Minibinder design against RecX

The binder covers a mostly helical surface in the N-terminal half of the bacterial regulatory protein RecX, where nonpolar side chains lie among arginines and glutamates. All structures and outcomes here are model predictions, and experiments might show different effects on binding.

Target sequence: MQELTSEQIDIRRAALGLLARREHSCKELLDKIVRRFPGKIDLIKEEVGFLSYEGLQSDARLAEVYVRSRAGQGRGLEKIRAELKNKGVRDKEIKTALLQCGVDWLENLNRISSRRFGNTRPENARERAKRSRFFRQRGFSFDEIATLF

Starting binder, 67 residues: MSKREQVEDLLSGADPDDGSAIYARRIFRRVLDSKPSPETIEILLDLIIDLLEGGSDRFREMLEIAR

Folding the sequences together gives this model.
């Protein structure tokens, strides 16, 4: 639309300002912008949708950046997947981001295990369970954790 | 001078460590990678000018609140 209302301009500008700081999912933009423009959710959806159509907003790019950042911080795949779902990213885009990230999840698990517990093996079943809970809370799968023991 | 050329001049002169310049360069790169509508380009250029010329404290506050 070539003649935007003042309100449309303000909303699109707010979205562009957020995108200037980092990638955002569509849901993230909607949740943040509605706080500034209460009662305008339909208009906000329209404006954010237009930015997505134009390529300035992308759930796929958000997912890609998020996976690399959080994996670099030692977060496991299951937790990263759950967090991206909460951000409204669709399963296909999450799968693509995880497939293309180049992260060696077992290497990351081994690195965290060494940093937290050293190169020691658990002394008994209680210690093994404690360590398993630690890694589960960080988003590593039971199958991945089993490779440690 | 076109608004785009004004933005390019402002970016070339901006302190590379200034937070507003970092944000402006990031979103300006998005324009180079995308082909948004003329309306979106105009809003973006106005946003960048405001960020770089010491724009309103209200606009910077809006970005922080909406974070």
């Amino acid at each position: 639309m070539q003649e935007l209302t003042s309100e449309q301009i303000d909303i699109r500008r707010a979205a562009l300002g957020l995108l200037a700081r980092r990638e955002h999912s569509c849901k993230e933009l909607l949740d943040k912008i509605v706080r500034r423009f209460p009662g305008k959710i339909d208009l906000i959806k329209e404006e954010v949708g237009f930015l997505s159509y134009e390529g300035l907003q992308s759930d796929a790019r958000l997912a890609e950046v998020y996976v690399r950042s959080r994996a670099g911080q030692g977060r496991g795949l299951e937790k990263i997947r759950a967090e991206l779902k909460n951000k409204g990213v669709r399963d296909k885009e999450i799968k693509t981001a995880l497939l293309q990230c180049g992260v060696d999840w077992l290497e990351n698990l081994n690195r965290i295990s060494s940093r937290r517990f050293g190169n020691t093996r658990p002394e008994n079943a209680r210690e093994r369970a404690k360590r398993s809970r630690f890694f589960r809370q960080r988003g590593f799968s039971f199958d991945e954790i089993a490779t440690l023991f | 001078m076109s608004k785009r050329e004004q933005v390019e001049d402002l970016l070339s002169g901006a302190d590379p460590d200034d937070g507003s310049a970092i944000y402006a360069r990031r979103i300006f790169r998005r324009v180079l990678d995308s082909k948004p509508s003329p309306e979106t380009i105009e809003i973006l250029l106005d946003l960048i000018i405001d960020l770089l010329e010491g724009g309103s404290d209200r606009f910077r506050e809006m970005l922080e609140i909406a974070r």

Each design changes the parent, meaning the best binder so far, and is compared with it.

Design 1. With Arg30Lys and Phe59Ser, the modelled interface deteriorates. Binder Arg30 forms a salt bridge with target Glu23, whereas lysine loses it and stays near target Arg61, possibly leaving charge repulsion uncompensated. Ser59 gains a hydrogen bond to target Arg13 where phenylalanine had no stable contact, but the pair is dropped.

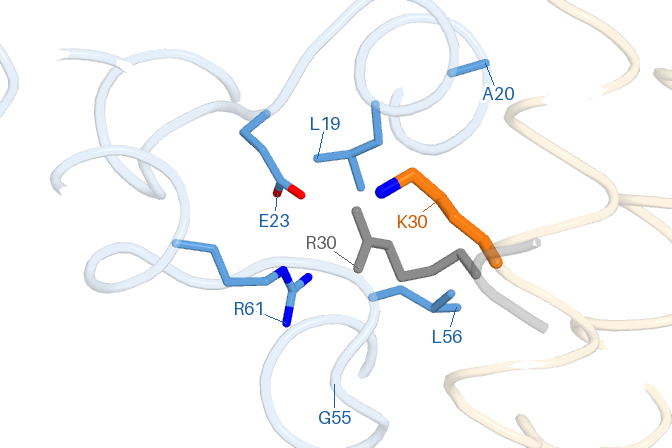
Arg30Lys near target Glu23, Leu56 and Arg61, with the old side chain gray, the new one orange and target residues blue. Dashes in these pictures mark polar contacts in a single prediction; a bond that most other predictions lack is treated as absent in the text.

Design 2. Asp50Phe with Ala66Met scores far below the parent, and no reliable bound structure emerges. In the parent, Asp50 pairs with target Arg13 and Ala66 rests against target Leu18. Phenylalanine cannot make that salt bridge and methionine needs more room, so either could be responsible.

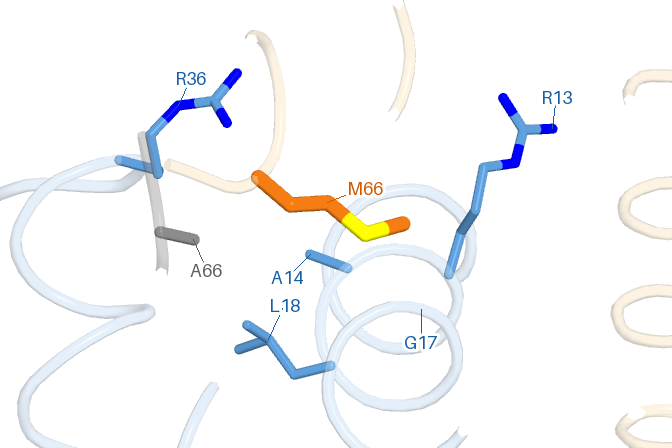
Ala66Met beside target Ala14, Leu18 and Arg36.

Design 3. Ile27Leu and Met62Glu improve the modelled interface. On the binder's second helix, Leu27 keeps the contact with target Ala20. On the fourth, Met62 only grazes target Arg36, while glutamate lies against it and forms a salt bridge. Binder Arg30 also gains a hydrogen bond to the backbone of target Leu19. The new charge pair plausibly helps, though neither change is tested alone. Both are carried forward.

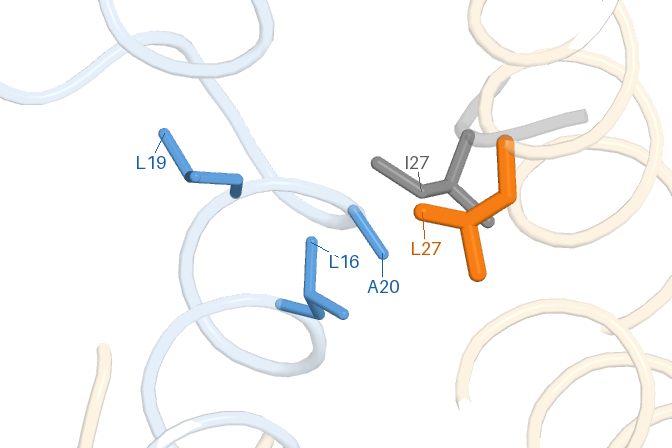
Ile27Leu near target Leu16, Leu19 and Ala20.

Design 4. After Ile43Ser and Glu62Met, the modelled interface deteriorates sharply, leaving the binder's placement uncertain. Ile43, on the third helix, sits among target Ile9, Arg12, Arg13 and Leu16, a space that small, polar serine would fill poorly. Methionine gives up the salt bridge to target Arg36, but the starting binder docks with Met62, so Ser43 is the likelier cause.

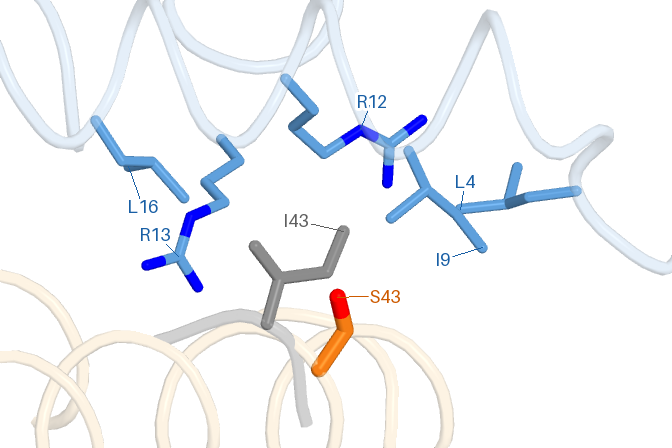
Ile43Ser among target Ile9, Arg12, Arg13 and Leu16, with the variant laid onto the parent's pose.

Design 5. Pro36Ser plus Leu47Asn scores well below the parent, with no dependable docking. The binder's loop residue Pro36 lies against target Glu54 and Leu56, and Leu47 against target Arg13 and Leu16. Both replacements trade nonpolar surface for polar groups, which probably weakens the packing, and serine may also loosen the loop.

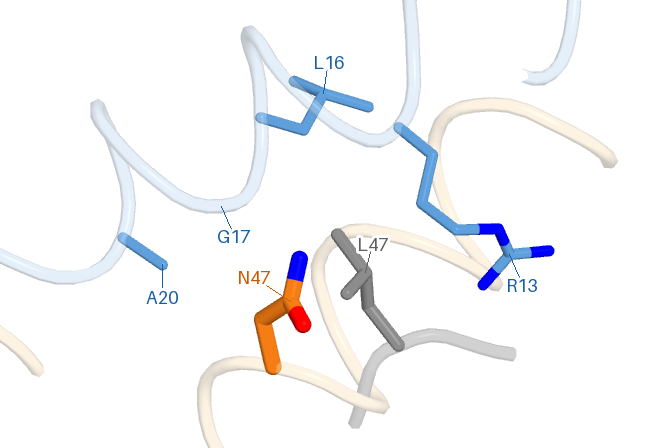
Leu47Asn beside target Arg13 and Leu16.

Design 6. Arg26Glu and Leu27Asn bring a large deterioration in the modelled interface. Binder Arg26 hydrogen-bonds to the backbone of target Ala20 and Arg21. Glutamate cannot donate such bonds and makes no lasting contact. Asn27 takes over bonding to those residues and still touches Ala20, but an amide may be a poor substitute for arginine and leucine together.

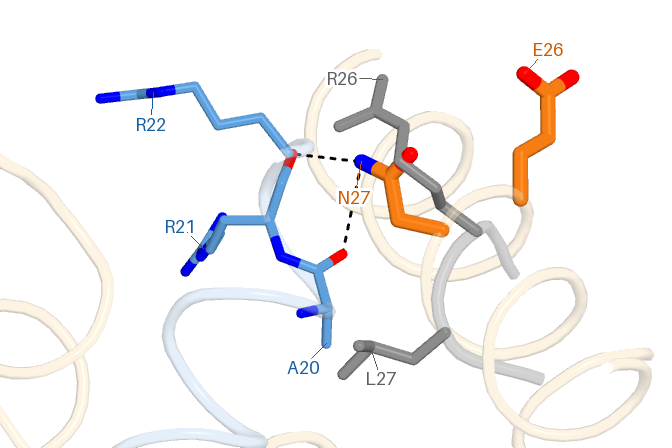
Leu27Asn and Arg26Glu near target Ala20, Arg21 and Arg22, with the old binder laid onto the new pose.

Design 7. The combination of Tyr23Leu and Glu62Phe scores below the parent. Binder Tyr23 covers target Ala20 and Arg21, while leucine reaches only Arg21. Phe62 loses the salt bridge to target Arg36 and finds no steady partner. Either loss could matter, and both changes are discarded.

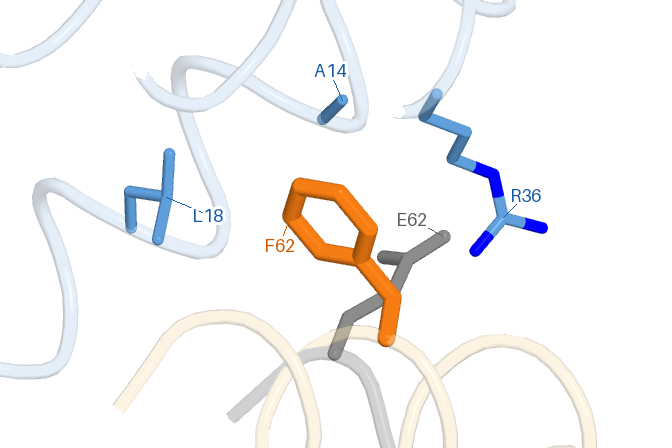
Glu62Phe near target Ala14, Leu18 and Arg36.

Design 8. With Thr40Tyr and Arg67Asp, the modelled interface deteriorates severely and the complex cannot be placed with confidence. Binder Thr40 hydrogen-bonds to target Arg12 and Glu54, in a spot probably too tight for an aromatic ring. Asp67 removes a positive charge near target Arg21, which should be harmless electrostatically, so suspicion falls on the tyrosine.

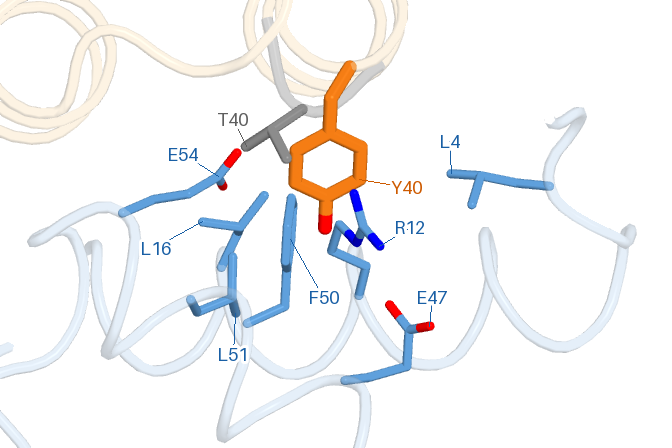
Thr40Tyr near target Arg12, Phe50 and Glu54, with the variant laid onto the parent's pose.

Design 9. Ser34Tyr with Leu44Ile scores above the parent. Binder Ser34 touches only target Leu56, whereas tyrosine spreads over Gly55, Leu56 and Arg61 and hydrogen-bonds to Arg61. Ile44 keeps target Leu16 but gives up Leu56. Elsewhere, binder Glu62 now pairs with target Arg13, and binder Ile65 meets target Arg36. The ring's wider coverage is the likeliest benefit, though it is not isolated. Both changes enter the parent.

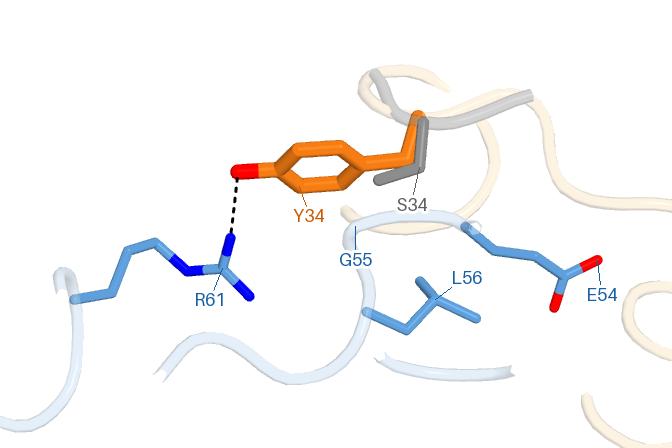
Ser34Tyr beside target Gly55, Leu56 and Arg61.

Design 10. The changes Ser37Pro and Glu39Thr make the modelled interface deteriorate. Binder Ser37 touches target Phe50 and hydrogen-bonds to target Glu54 through both backbone and side chain. Proline has neither the amide hydrogen nor the hydroxyl, and merely rests on Glu54. Thr39 only brushes target Leu4, which Glu39 lay against. The lost hydrogen bonds probably contribute.

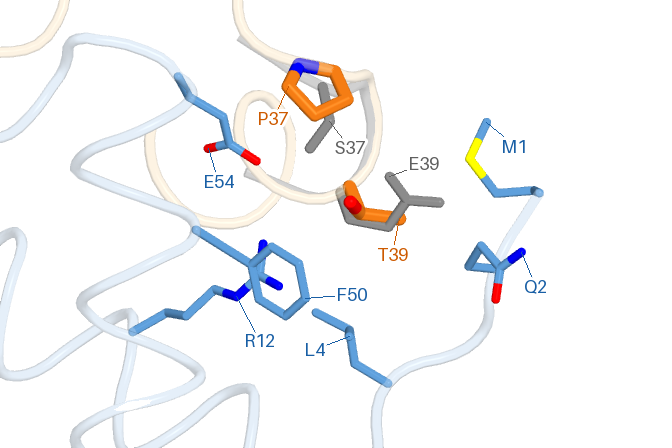
Ser37Pro and Glu39Thr near target Leu4, Arg12, Phe50 and Glu54.

Design 11. Tyr23Asn and Leu63Ile score about level with the parent, which stays. Asn23 keeps tyrosine's contacts with target Ala20 and Arg21, suggesting that a ring is unnecessary here. Binder residue 63 shifts from target Arg21 to Ala14 and Gly17, apparently an even exchange.

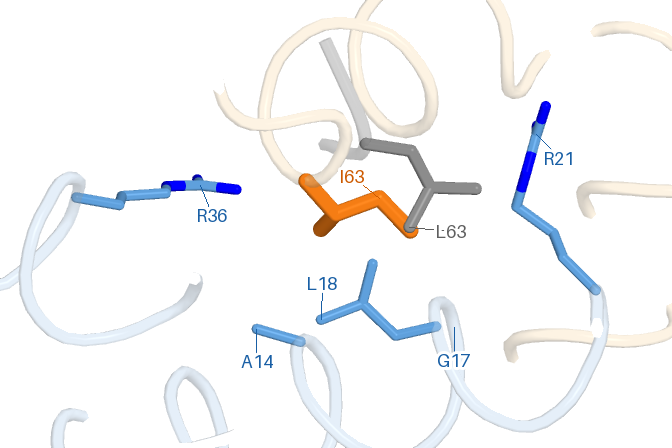
Leu63Ile near target Ala14, Gly17 and Arg21.

Design 12. Pairing Tyr23Asn with Glu61Arg leaves the modelled interface essentially unchanged, and neither is kept. Asn23 again covers target Ala20 and Arg21. Binder Glu61 hardly reaches target Arg36, and its replacement has no persistent contact. Binder Glu62 loses its salt bridge to target Arg13, so that bridge seems dispensable.

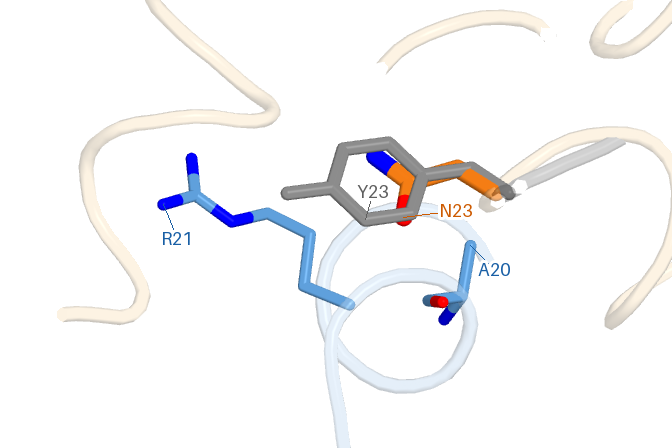
Tyr23Asn beside target Ala20 and Arg21.

Design 13. Ala66Leu with Arg67Glu scores much like the parent and is not adopted. Ala66 only skims the target, while leucine contacts its Ala14, Leu18 and Arg36. Glu67 removes the like-charge approach to target Arg21 and touches Leu18. These gains may be offset as binder Glu62 and Ile65 lose target Arg13 and Arg36, respectively. Tolerance of bulk at 66 and an acid at 67 points toward Phe50 and Tyr40 as the trouble in designs 2 and 8.

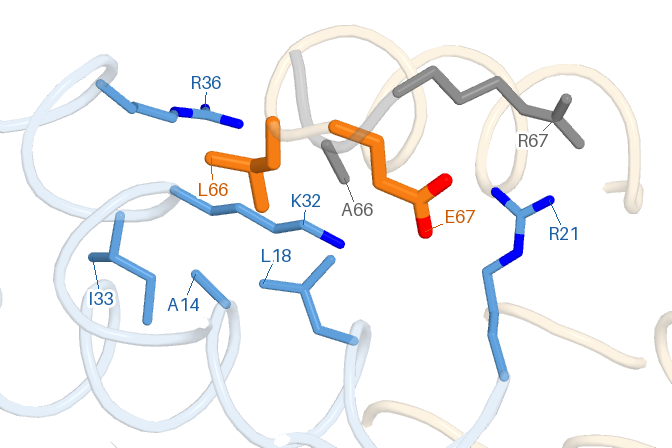
Ala66Leu and Arg67Glu near target Leu18, Arg21 and Arg36.

Design 14. Under Arg30Met and Leu47Ile, the modelled interface holds steady, and the parent remains. Met30 lies against target Leu19 and Leu56, shedding both the salt bridge to target Glu23 and the repulsion from target Arg61. Those effects may cancel, whereas Lys30 lost only the attraction. Ile47 keeps leucine's contacts with target Arg13 and Leu16.

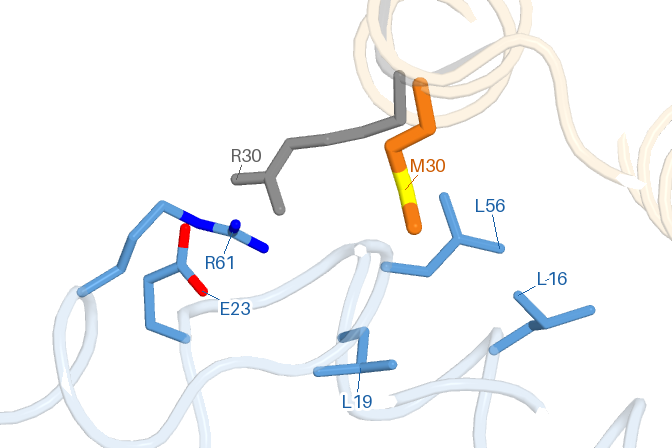
Arg30Met near target Leu19, Glu23, Leu56 and Arg61.

Design 15. Tyr23Asn together with Leu47Ile scores on a par with the parent and is set aside. Asn23 still meets target Ala20 and Arg21, and Ile47 still meets target Arg13 and Leu16. Position 47 appears to accept either branched nonpolar side chain.

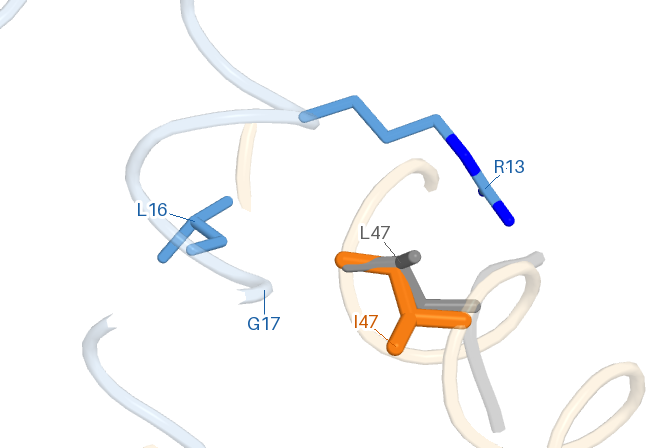
Leu47Ile beside target Arg13, Leu16 and Gly17.

Design 16. Ser37Leu and Arg58Lys put the design below the parent. Like proline, Leu37 touches target Glu54 but loses the hydrogen bonds to it and the contact with target Phe50. Binder Arg58 has only a glancing contact with target Arg13, and lysine has no steady one, so losing the serine probably matters more.

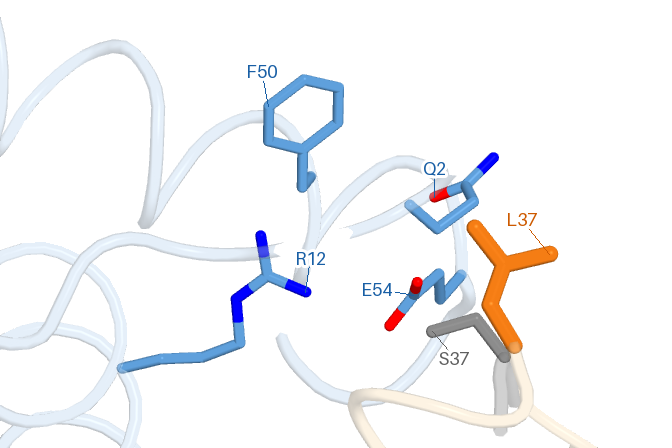
Ser37Leu near target Phe50 and Glu54.

Design 17. With Glu39Ala and Ile43Leu, the modelled interface deteriorates greatly. Ala39 loses target Leu4, and Leu43 keeps target Arg12 and Leu16 but loses Ile9 and Arg13. Binder Tyr34, Ser37 and Thr40 also give up packing against target Leu56, Phe50 and Glu54, respectively. Isoleucine's shape may seat this whole stretch, although the alanine could share the blame.

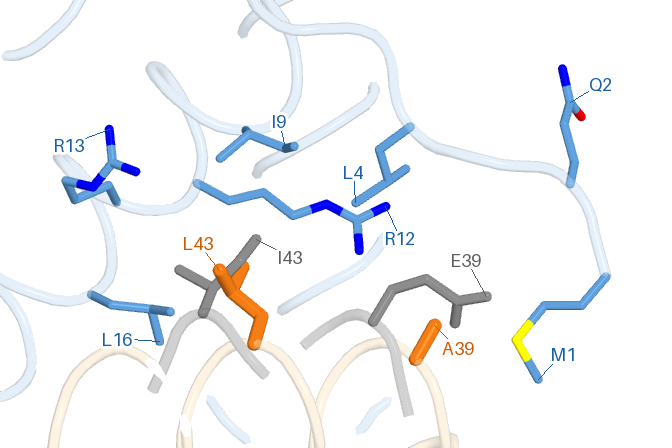
Ile43Leu and Glu39Ala near target Leu4, Ile9, Arg12, Arg13 and Leu16.

Design 18. Asp50Glu with Ala66Gly scores about the same as the parent and is not retained. Glu50 preserves the salt bridge to target Arg13, suggesting that charge matters more than length. Gly66, like alanine, makes only faint contact around target Leu18 and Lys32.

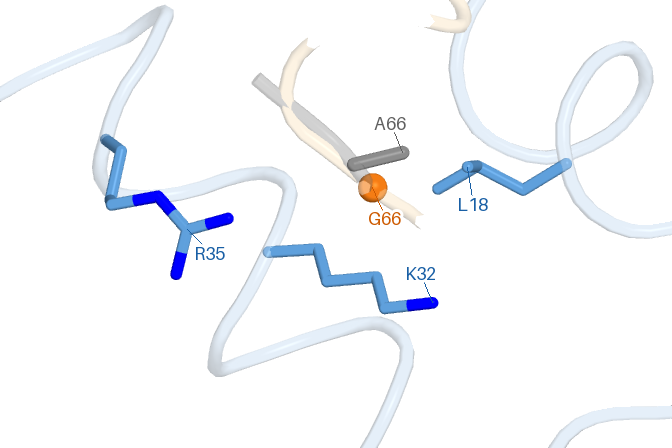
Ala66Gly near target Leu18, Lys32 and Arg35.

The best binder overall is design 9, which carries Ile27Leu, Ser34Tyr, Leu44Ile and Met62Glu. It scores far above the starting binder, and its interface is predicted with confidence.

Final sequence: MSKREQVEDLLSGADPDDGSAIYARRLFRRVLDYKPSPETIEIILDLIIDLLEGGSDRFREELEIAR

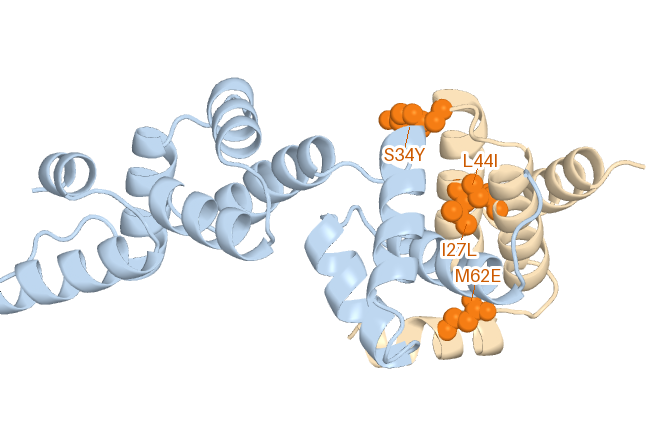
The final complex, with the target pale blue, the binder pale orange and side chains that differ from the start as orange spheres.

The predictions favor a nonpolar center over target Leu16 and the adjoining arginine stems: isoleucine at binder position 43, and leucine or isoleucine at 44 and 47. Around it, they favor small hydroxyl side chains at binder positions 37 and 40 for target Glu54, with Pro36 and Glu39 left in place. Binder Arg26 and Leu27 suit the target around Ala20, and binder Tyr34 suits target Gly55, Leu56 and Arg61. Acids at binder positions 50 and 62 complement target Arg13 and Arg36.

There is more freedom at binder positions 23, 61, 63, 66 and 67, and position 30 accepts arginine or methionine. The models suggest avoiding polar residues at 43 and 47, even leucine at 43, aromatic rings at 40 and 50, an acid at 26 and loss of Ser37. Because every change came in a pair, these preferences for single positions remain inferences.